Teaching an antibody to hold a plasmid stabilisation system protein

The target is a plasmid stabilisation system protein from Cardiobacterium, and the binder is an antibody Fv made of a heavy domain, VH, and a light domain, VL. Residues are numbered sequentially along each chain.

Target sequence: MYRIRWRNLATAALEDIAAYIAEDNYYAAMRMVGKIRSATDNMIAFMPWMFPADDNRPDLRICTLARPYLIYYRILEDEYTVEIIDIIHAARGSKR

Starting design: VH: QVQLVQSGAEVKKPGSSVKVSCKASGYTYTVQVAHWVRQAPGQGLEWMGWIFLTTGKAQYNEKFKGRVTITADKSTSTAYMELSSLRSEDTAVYYCARNEDGFLYWGQGTTVTVSS VL: DIQMTQSPSSLSASVGDRVTITCKASQNIDDALAWYQQKPGKAPKSLISSASTLLSGVPSRFSGSGSGTDFTLTISSLQPEDFATYFCQQLLKVPFTFGQGTKVEIK

Predicted structure:
Amino acid sequence: MYRIRWRNLATAALEDIAAYIAEDNYYAAMRMVGKIRSATDNMIAFMPWMFPADDNRPDLRICTLARPYLIYYRILEDEYTVEIIDIIHAARGSKR
Amino acid sequence: QVQLVQSGAEVKKPGSSVKVSCKASGYTYTVQVAHWVRQAPGQGLEWMGWIFLTTGKAQYNEKFKGRVTITADKSTSTAYMELSSLRSEDTAVYYCARNEDGFLYWGQGTTVTVSS
Amino acid sequence: DIQMTQSPSSLSASVGDRVTITCKASQNIDDALAWYQQKPGKAPKSLISSASTLLSGVPSRFSGSGSGTDFTLTISSLQPEDFATYFCQQLLKVPFTFGQGTKVEIK
């Protein structure tokens, strides 16, 4: 399986998501974090080519397993590594 | 396995400050969150505040607002709690707790005794 | 602040007994409740999250139920290692307040 490397932007995005949800329910926040981490650790790490490339950035791929959040990553084949780039709410992503 | 190690026991005078550290190891793939909870002798548990280690965002129990500061050093996986203007009723065991998979894992506790 | 009230404050029971501890919130907290076990001189230990989800490695004799304002921790067949103080905690809104605890003692 591929090694997962999180860019600081993606880690901060994940924490901001958790902080936002936790204002109303701590466990809902932790469940969403778990859903995102499961998508990266249990799916992307094993089959990183299964998710489609972004039309505007073909070097990036988009995992949709943790709706409403989109997980942006790239595959660094030379390093056998997937780099998690950003996590964006689907509604904000569609405004671009 | 997540392991949490807190700094050692402290004896403090009223009006002074104390800073307790909590270092985690074996922490793998959850959002890094640290809670601080205290327990006075023979008493229940009292939540003091929490921090997200990457962003440094913290929230506090309003009871301690203005006296407690929670900080973190992500590079060492260490959280800190500083309590100022100490009073005798601040004598307690201070616990850190870290979230892993929706559950809290607790440090061993740090006894802080405030006496003149 | 959301107040958490446990009952009873203490109970005496024999090995093999079914033990029930209740926790009542001063307002609706949905399922945002955790249960902890604490032995004298030790840190608390997580048992249950989200009212009913058992932590891996916690014996199946422990179960949690309830939602809204009324919650229950049940030990189906009390064992010698279960004599401890049990706390609930609400995790809906800051400050994440605890119940005052329930001490379970050997009869």
């Amino acid at each position: 399986m591929y090694r997962i490397r999180w860019r600081n932007l993606a880690t901060a995005a994940l924490e901001d998501i958790a902080a936002y949800i936790a204002e109303d329910n701590y466990y809902a926040a932790m469940r969403m974090v778990g859903k995102i981490r499961s998508a990266t650790d249990n799916m992307i790490a094993f089959m990183p080519w299964m998710f489609p490339a972004d039309d505007n950035r073909p070097d990036l791929r988009i995992c949709t397993l943790a709706r409403p959040y989109l997980i942006y990553y790239r595959i660094l084949e030379d390093e056998y590594t997937v780099e998690i780039i950003d996590i964006i709410h689907a509604a904000r992503g569609s405004k671009r | 396995q997540v392991q949490l190690v807190q700094s050692g026991a402290e004896v403090k005078k009223p009006g002074s400050s104390v800073k307790v550290s909590c270092k985690a190891s074996g922490y793998t793939y959850t959002v890094q969150v640290a809670h601080w909870v205290r327990q006075a002798p023979g008493q229940g548990l009292e939540w003091m505040g929490w921090i997200f280690l990457t962003t440094g965002k913290a929230q506090y129990n309003e009871k301690f607002k203005g006296r407690v500061t929670i900080t973190a050093d992500k590079s060492t996986s260490t959280a800190y709690m500083e309590l100022s203007s100490l009073r005798s009723e601040d004598t307690a065991v201070y616990y850190c707790a870290r979230n892993e998979d929706g559950f809290l894992y607790w440090g061993q506790g740090t006894t802080v005794t405030v006496s003149s | 602040d959301i107040q958490m009230t446990q009952s009873p404050s203490s109970l005496s029971a024999s090995v093999g007994d079914r033990v029930t501890i209740t926790c009542k919130a001063s307002q609706n907290i949905d399922d945002a409740l955790a249960w902890y076990q604490q032995k004298p001189g030790k840190a608390p230990k997580s048992l249950i999250s989200s009212a009913s989800t058992l932590l891996s490695g916690v014996p199946s004799r422990f179960s949690g139920s309830g939602s809204g304002t009324d919650f229950t921790l049940t030990i189906s067949s009390l064992q010698p290692e279960d004599f401890a103080t049990y706390f609930c905690q609400q995790l809906l809104k800051v400050p994440f307040t605890f119940g005052q605890g329930t001490k379970v003692e050997i009869k």

Every structure and every outcome described here comes from a computer model's prediction; none of it has been measured in a laboratory.

The first design makes two swaps in VH, Y29H and G102R. Predicted binding is unchanged, so the running best is still the starting design. Y29 sits in the first heavy-chain loop, where its ring packs against the target's R37, and H29 only grazes that arginine. G102, in the third heavy loop, has no side chain and makes only slight contact with the target's Y27 and M30, while R102 lies against Y27. One contact fades as another appears, which may be why the pair comes out level.

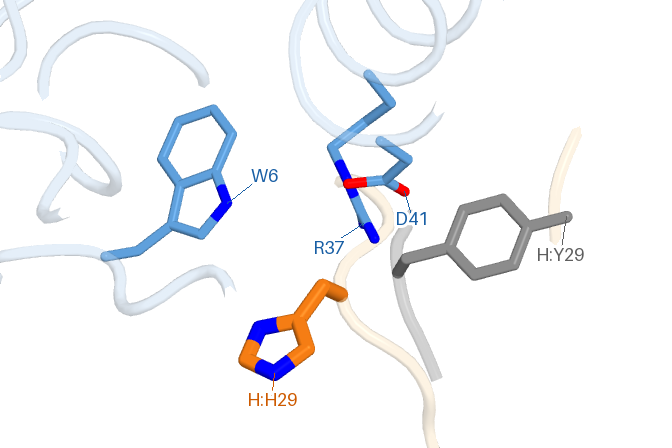
Close-up of VH Y29H beside target residues W6, R37 and D41, with the old side chain in gray, the new one in orange and the target's residues in blue. The close-ups each come from a single predicted structure, whose polar contacts are dashed; the description keeps to bonds found in a majority of the models.

Next come Y29W and T54I, both in VH. The pair is predicted to be tolerated, with no gain, and neither swap is kept. W29 finds no lasting contact with the target, so the packing on R37 goes. T54, in the second heavy loop, packs on the target's T11, A12 and E15 and hydrogen-bonds to E15 through both its backbone and its side chain. I54 has no polar group to offer, so the side-chain bond disappears, along with the contact to T11. The backbone bond and the packing on A12 and E15 remain, and they may be enough to hold this spot.

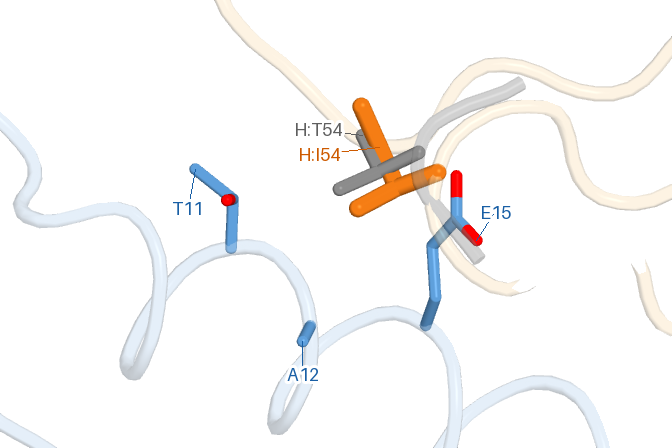
Close-up of VH T54I with target residues T11, A12 and E15.

The third design pairs H35Y with T55L in VH, and it comes out behind in the prediction. The running best stays put. In that running best, H35 packs on and hydrogen-bonds to the target's Y26, while T55 packs on A12 and E15 and bonds to E15 through both backbone and side chain. The model can't place either new side chain with confidence, so the contacts don't explain the loss, and nothing here says which swap is responsible.

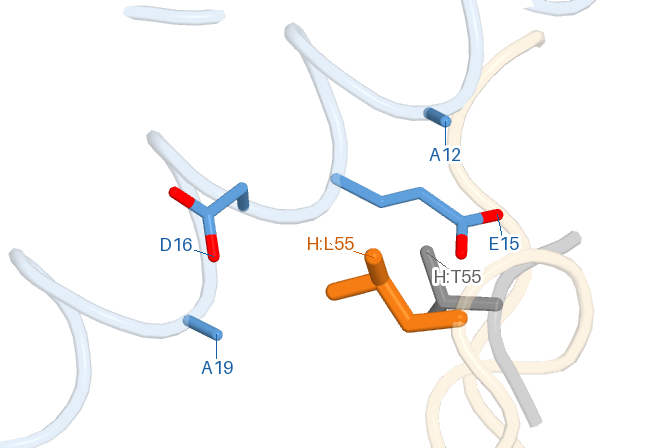
Close-up of VH T55L with target residues A12, E15, D16 and A19.

Now two hydrophobic residues change size: V31L and F52V, again in VH. This design is predicted to be severely damaging, and it is dropped. V31 normally packs on the target's L14, E15 and V33, and F52 lays its ring over E15, A18 and A19. Again there is no reliable placement for the new side chains. One possible reason is size, since one residue grows where space may be tight and the other gives up a broad aromatic ring, but the two effects can't be separated.

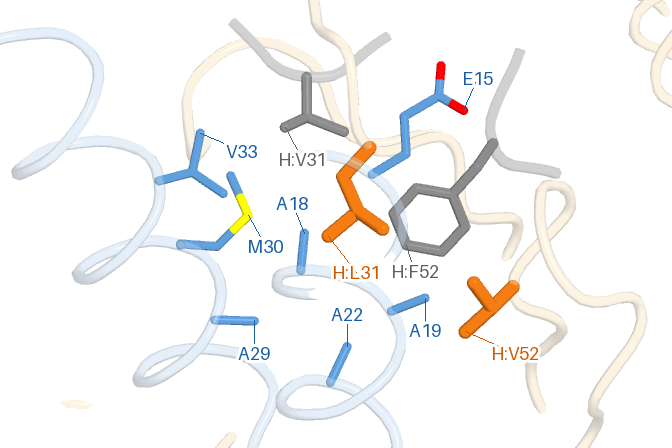
Close-up of VH V31L and F52V with target residues E15, A18, A19, A22, A29, M30 and V33.

The next design returns to the first heavy loop with Y29D and T30P. The modelled interaction gets stronger, and both swaps are carried forward into a new running best. Where Y29 packed on the target's R37, D29 forms a salt bridge with it, acid against base. T30 had little more than a passing touch on R37, and P30 now packs on W6, L14 and R37. Nearby, VH T28 gains a hydrogen bond to R37. Added charge pairing and added packing both plausibly help, but this design alone can't divide the credit.

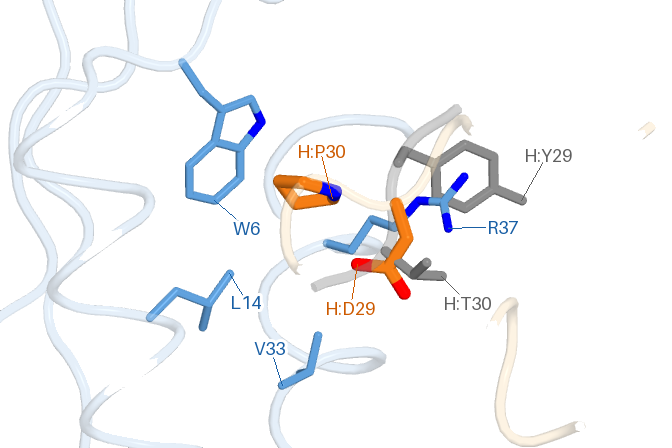
Close-up of VH Y29D and T30P, the old binder laid onto the new pose, with target residues W6, L14, V33 and R37.

From that new base, VH T55I is tried alone. It is predicted to be harmless, no better and no worse, and the running best keeps T55. I55 loses the side-chain hydrogen bond to the target's E15 but keeps the backbone one, and it packs on A12, E15 and also D16. The backbone of VH Q32 picks up a bond to E15, while VH K57 loses its salt bridge with D16. The extra packing may make up for the lost polar contacts.

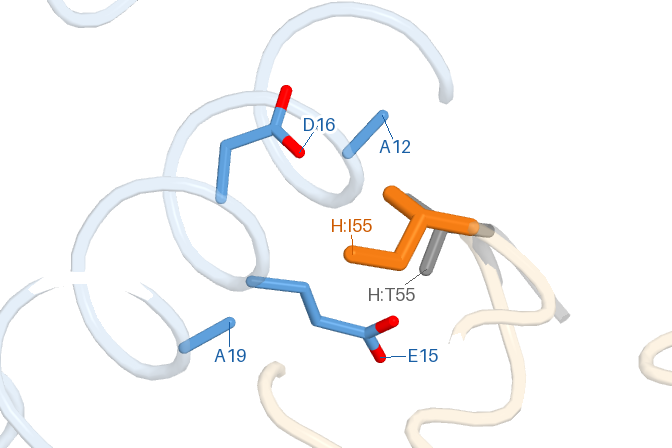
Close-up of VH T55I with target residues A12, E15, D16 and A19.

Over to the light chain for L33K, in the first VL loop. Predicted binding doesn't move, and the swap isn't kept. L33 sits at the edge of the target's Y27 with only marginal contact, and K33 is just as peripheral. A greasy side chain becomes a charged one, yet with so little contact at stake, a flat result is no surprise.

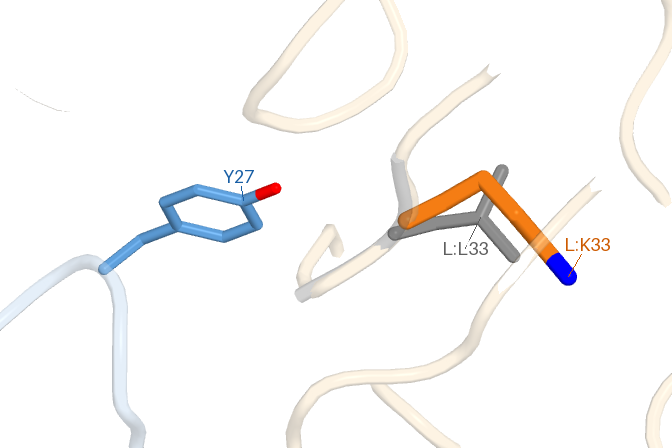
Close-up of VL L33K with target residue Y27.

Position 55 of VH comes up again, this time as T55N. The design is predicted to be harmful, and T55 stays. N55 keeps its backbone hydrogen bond to the target's E15 but loses the side-chain bond and the packing on A12 and E15. The backbone of Q32 gains a bond to E15, evidently without making up the difference. I55 also lost the side-chain bond but kept its packing, and it came out level, so the packing may be what matters most here.

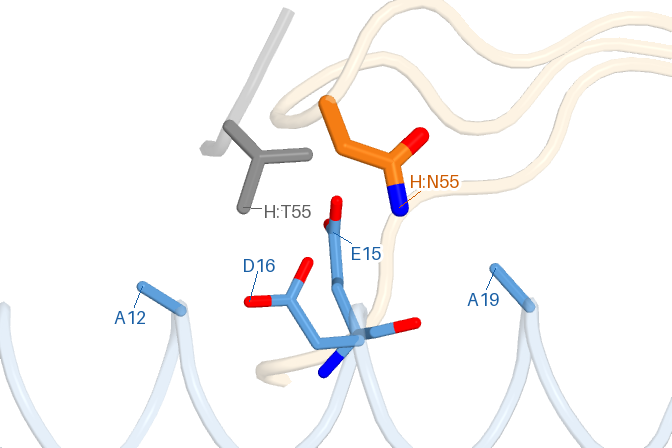
Close-up of VH T55N with target residues A12, E15, D16 and A19.

Two more VH swaps arrive together, H35N and T54K. Predicted binding is sharply reduced, and neither goes forward. H35 had been packing on and bonding to the target's Y26, and T54 had been holding T11, A12 and E15. Neither replacement gets a trustworthy position from the model. N35 is smaller and has no aromatic ring, which might cost contact with Y26, but K54 could equally be the problem.

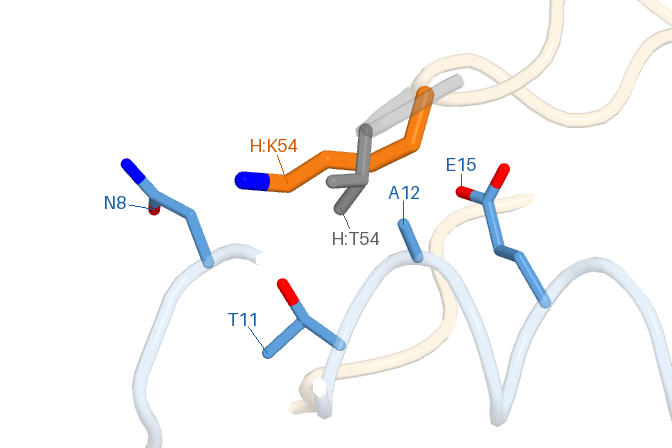
Close-up of VH T54K with target residues N8, T11, A12 and E15.

G102R now gets a test by itself in VH. It is predicted to be tolerated, with nothing gained, so the running best keeps its glycine. This time R102 settles on no lasting contact with the target. VH N99 also loses its hydrogen bond to Y26 and its packing on M30. Those losses might be expected to hurt, and the contacts don't show why they don't.

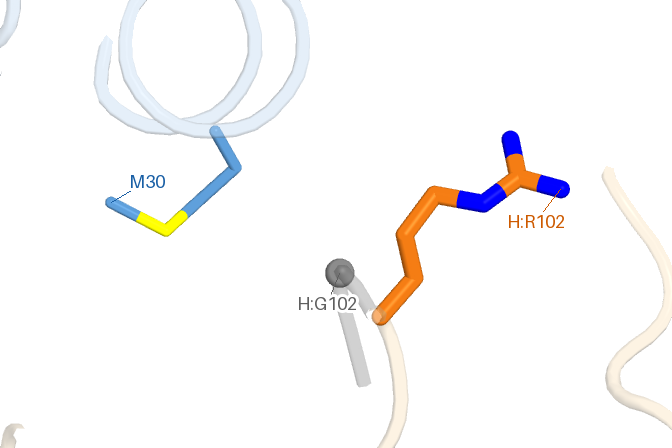
Close-up of VH G102R with target residue M30.

The same glycine is then replaced by leucine, G102L. This one comes out ahead in the prediction, and L102 joins the running best. L102 packs on the target's M30, a hydrophobic side chain meeting another. N99 loses the same two contacts as it did with arginine, so the likely difference is the steady packing that leucine adds and arginine didn't.

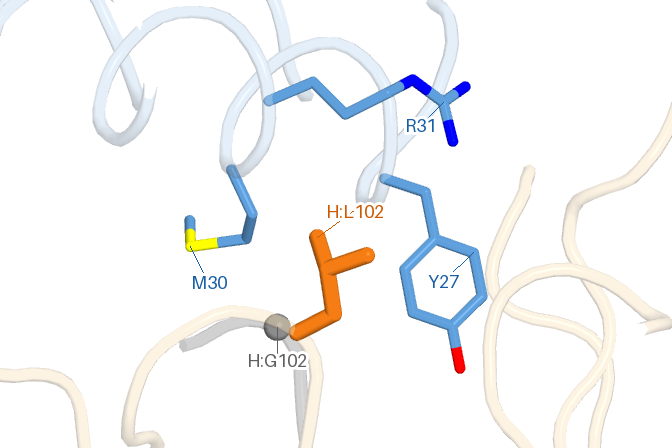
Close-up of VH G102L with target residues Y27, M30 and R31.

Next, VH P30T puts threonine back at position 30 while D29 stays. The modelled interaction gets weaker, so P30 is retained. T30 actually looks busy: it packs on the target's W6, T11, L14 and R37 and hydrogen-bonds to R37. But T28 loses its hydrogen bond to R37, and VH E100 loses a salt bridge to the same arginine. The new bond may not repay those two. The result also isolates position 30, where proline is predicted to beat threonine in this setting.

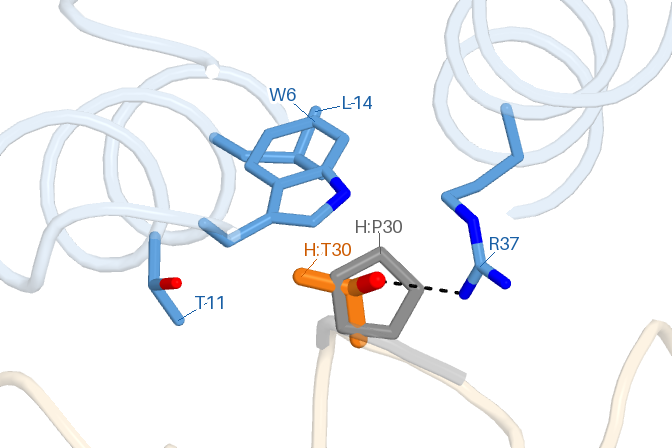
Close-up of VH P30T with target residues W6, T11, L14 and R37.

With L102 in place, the next swap is L102F. It is predicted to be damaging, and the leucine stays. F102 packs on the target's M30 and reaches R31 as well, so its own contacts grow. Its neighbors pay: VH H35 loses its hydrogen bond to Y26, E100 its salt bridge with R37, and VL S50 its packing on Y27. A bulkier aromatic ring may be disturbing the residues around it.

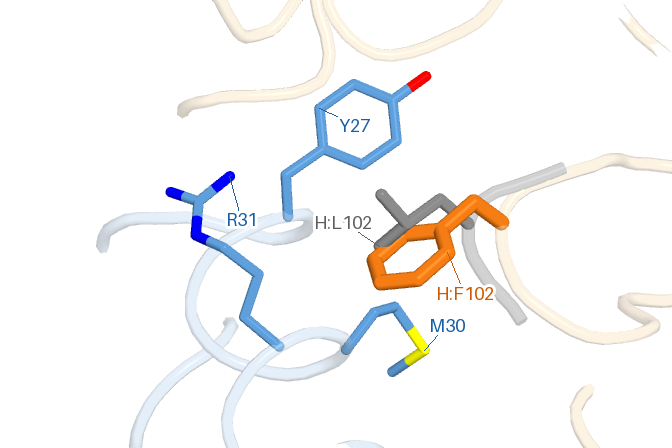
Close-up of VH L102F with target residues Y27, M30 and R31.

VL L92Q changes the third light-chain loop. Predicted binding holds level, and L92 remains. L92 packs on the target's N25. Q92 instead uses its side chain to hydrogen-bond to N25 and to the backbone of D24. A polar side chain trades packing for hydrogen bonds, and the exchange looks roughly even.

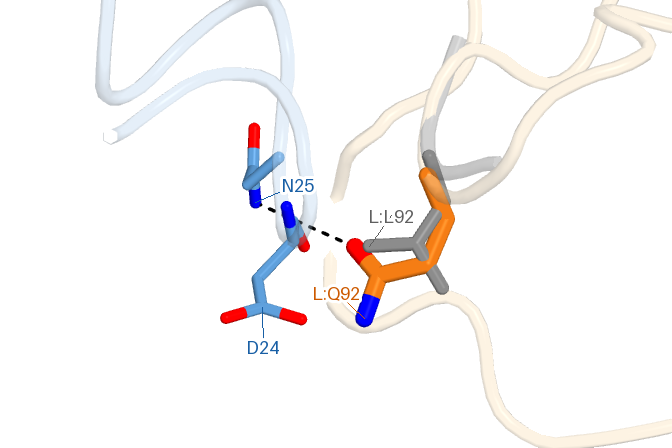
Close-up of VL L92Q with target residues D24 and N25.

In the third heavy loop, N99D turns a neutral amide into an acid of nearly the same size. The swap is predicted to be advantageous, and D99 is carried forward. In the running best, N99 had only light contact with the target's Y26 and M30, whereas D99 hydrogen-bonds to Y26 and packs on both. VH W50 and F52 now also pack on M30. There are losses too, since E100 gives up its salt bridge with R37 and VL S50 its packing on Y27. The firmer hold on Y26 and M30 probably outweighs them.

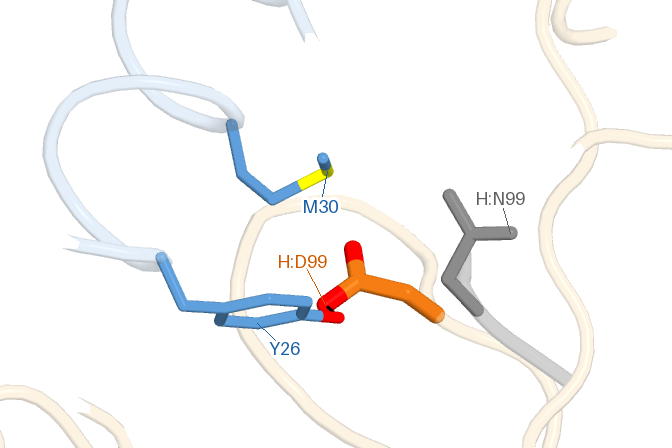
Close-up of VH N99D with target residues Y26 and M30.

VH K57R exchanges one positive side chain for another. It makes no difference to predicted binding, and K57 stays. Both residues form a salt bridge with the target's D16, and R57 adds packing on A19, while E100 regains its salt bridge with R37. Keeping the positive charge opposite D16 is probably why the swap is so quiet.

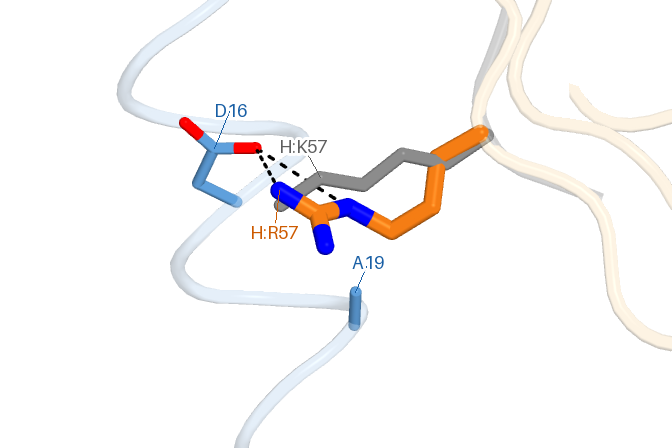
Close-up of VH K57R with target residues D16 and A19.

The next design combines VH D29L with VL V94S. Predicted binding is improved, and both swaps enter the running best. L29 gives up the salt bridge with the target's R37 but still packs on it. Position 94 has no steady contact with the target before or after. Elsewhere, VH V33 now packs on M30, the backbone of VL S50 bonds to Y27, and VL L91 shifts its backbone bond from Y26 to Y27. These gains may outweigh the lost charge pair, but the two swaps were not tested apart.

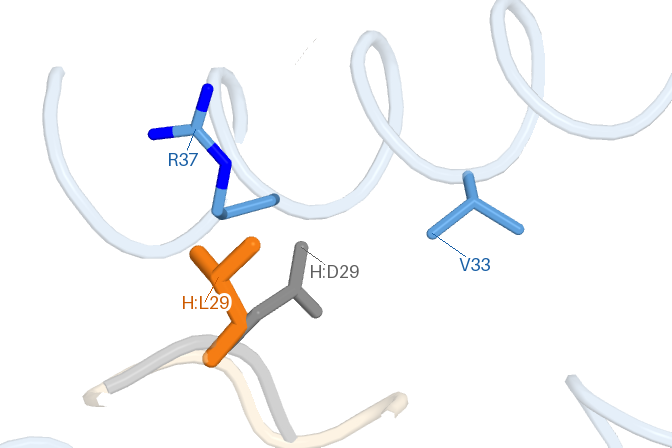
Close-up of VH D29L with target residues V33 and R37.

T55I returns in VH, now alongside E100I. The pair is predicted to be harmless but no improvement, so neither is adopted. As before, I55 trades its side-chain bond to the target's E15 for packing that reaches D16, and K57 loses its salt bridge with D16. E100 has no steady contact here, and neither does I100, which fits a swap with little effect.

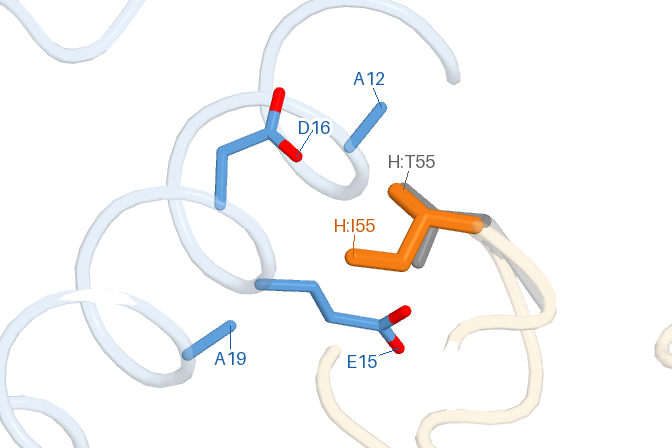
Close-up of VH T55I with target residues A12, E15, D16 and A19.

The overall best is therefore the design carrying VH Y29L, T30P, N99D and G102L with VL V94S. It is predicted to bind far better than the starting design.

Final design: VH: QVQLVQSGAEVKKPGSSVKVSCKASGYTLPVQVAHWVRQAPGQGLEWMGWIFLTTGKAQYNEKFKGRVTITADKSTSTAYMELSSLRSEDTAVYYCARDEDLFLYWGQGTTVTVSS VL: DIQMTQSPSSLSASVGDRVTITCKASQNIDDALAWYQQKPGKAPKSLISSASTLLSGVPSRFSGSGSGTDFTLTISSLQPEDFATYFCQQLLKSPFTFGQGTKVEIK

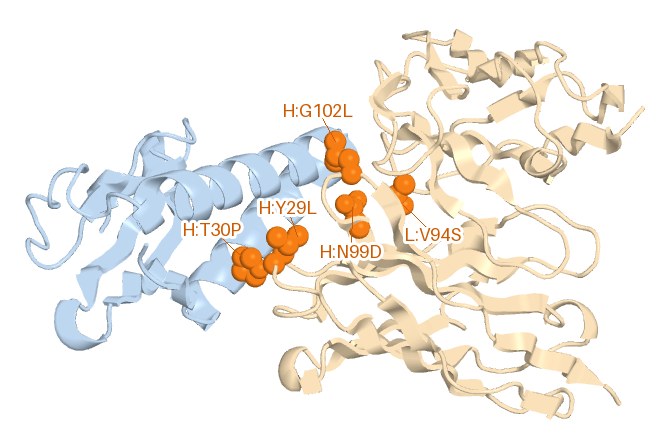
The whole final complex, with the target in pale blue, the binder in pale orange and the side chains that differ from the start as orange spheres.

So what do the predictions say this target wants? First, a snug, mostly hydrophobic fit from VH. P30 packs on W6, V31 on L14, E15 and V33, and F52 on E15, A18 and A19. Proline is favored over threonine at 30. V31L and F52V failed badly together, so it looks safer to leave both alone, though either could be to blame.

At position 102, a medium-sized hydrophobic residue is favored for M30. Leucine beats glycine and phenylalanine, and arginine gains nothing. Position 29, facing R37, is more forgiving: aspartate and leucine each arrived in a winning pair, so neither has proved itself alone.

Around Y26, aspartate is favored over asparagine at VH 99. H35 bonds to Y26 and packs on it, and both designs that replaced it fell behind, though each carried a second swap. W50, and in VL L91 and F96, also pack on Y26, but none of them was varied.

Near E15, T54 and T55 supply backbone and side-chain hydrogen bonds. Position 55 accepts isoleucine but not asparagine, so keep some packing there. Isoleucine was tolerated at 54 in a pair, while lysine belonged to a pair that failed badly. At 57, a positive charge suits D16, and lysine and arginine do equally well, though losing that salt bridge in the T55I designs carried no predicted penalty.

The light chain offers more freedom at the positions tried. L33K and L92Q change nothing in the prediction, and V94S has no steady contact to explain any effect. What the predictions warn against is disturbing the packed VH core, or adding bulk that costs neighboring residues their contacts.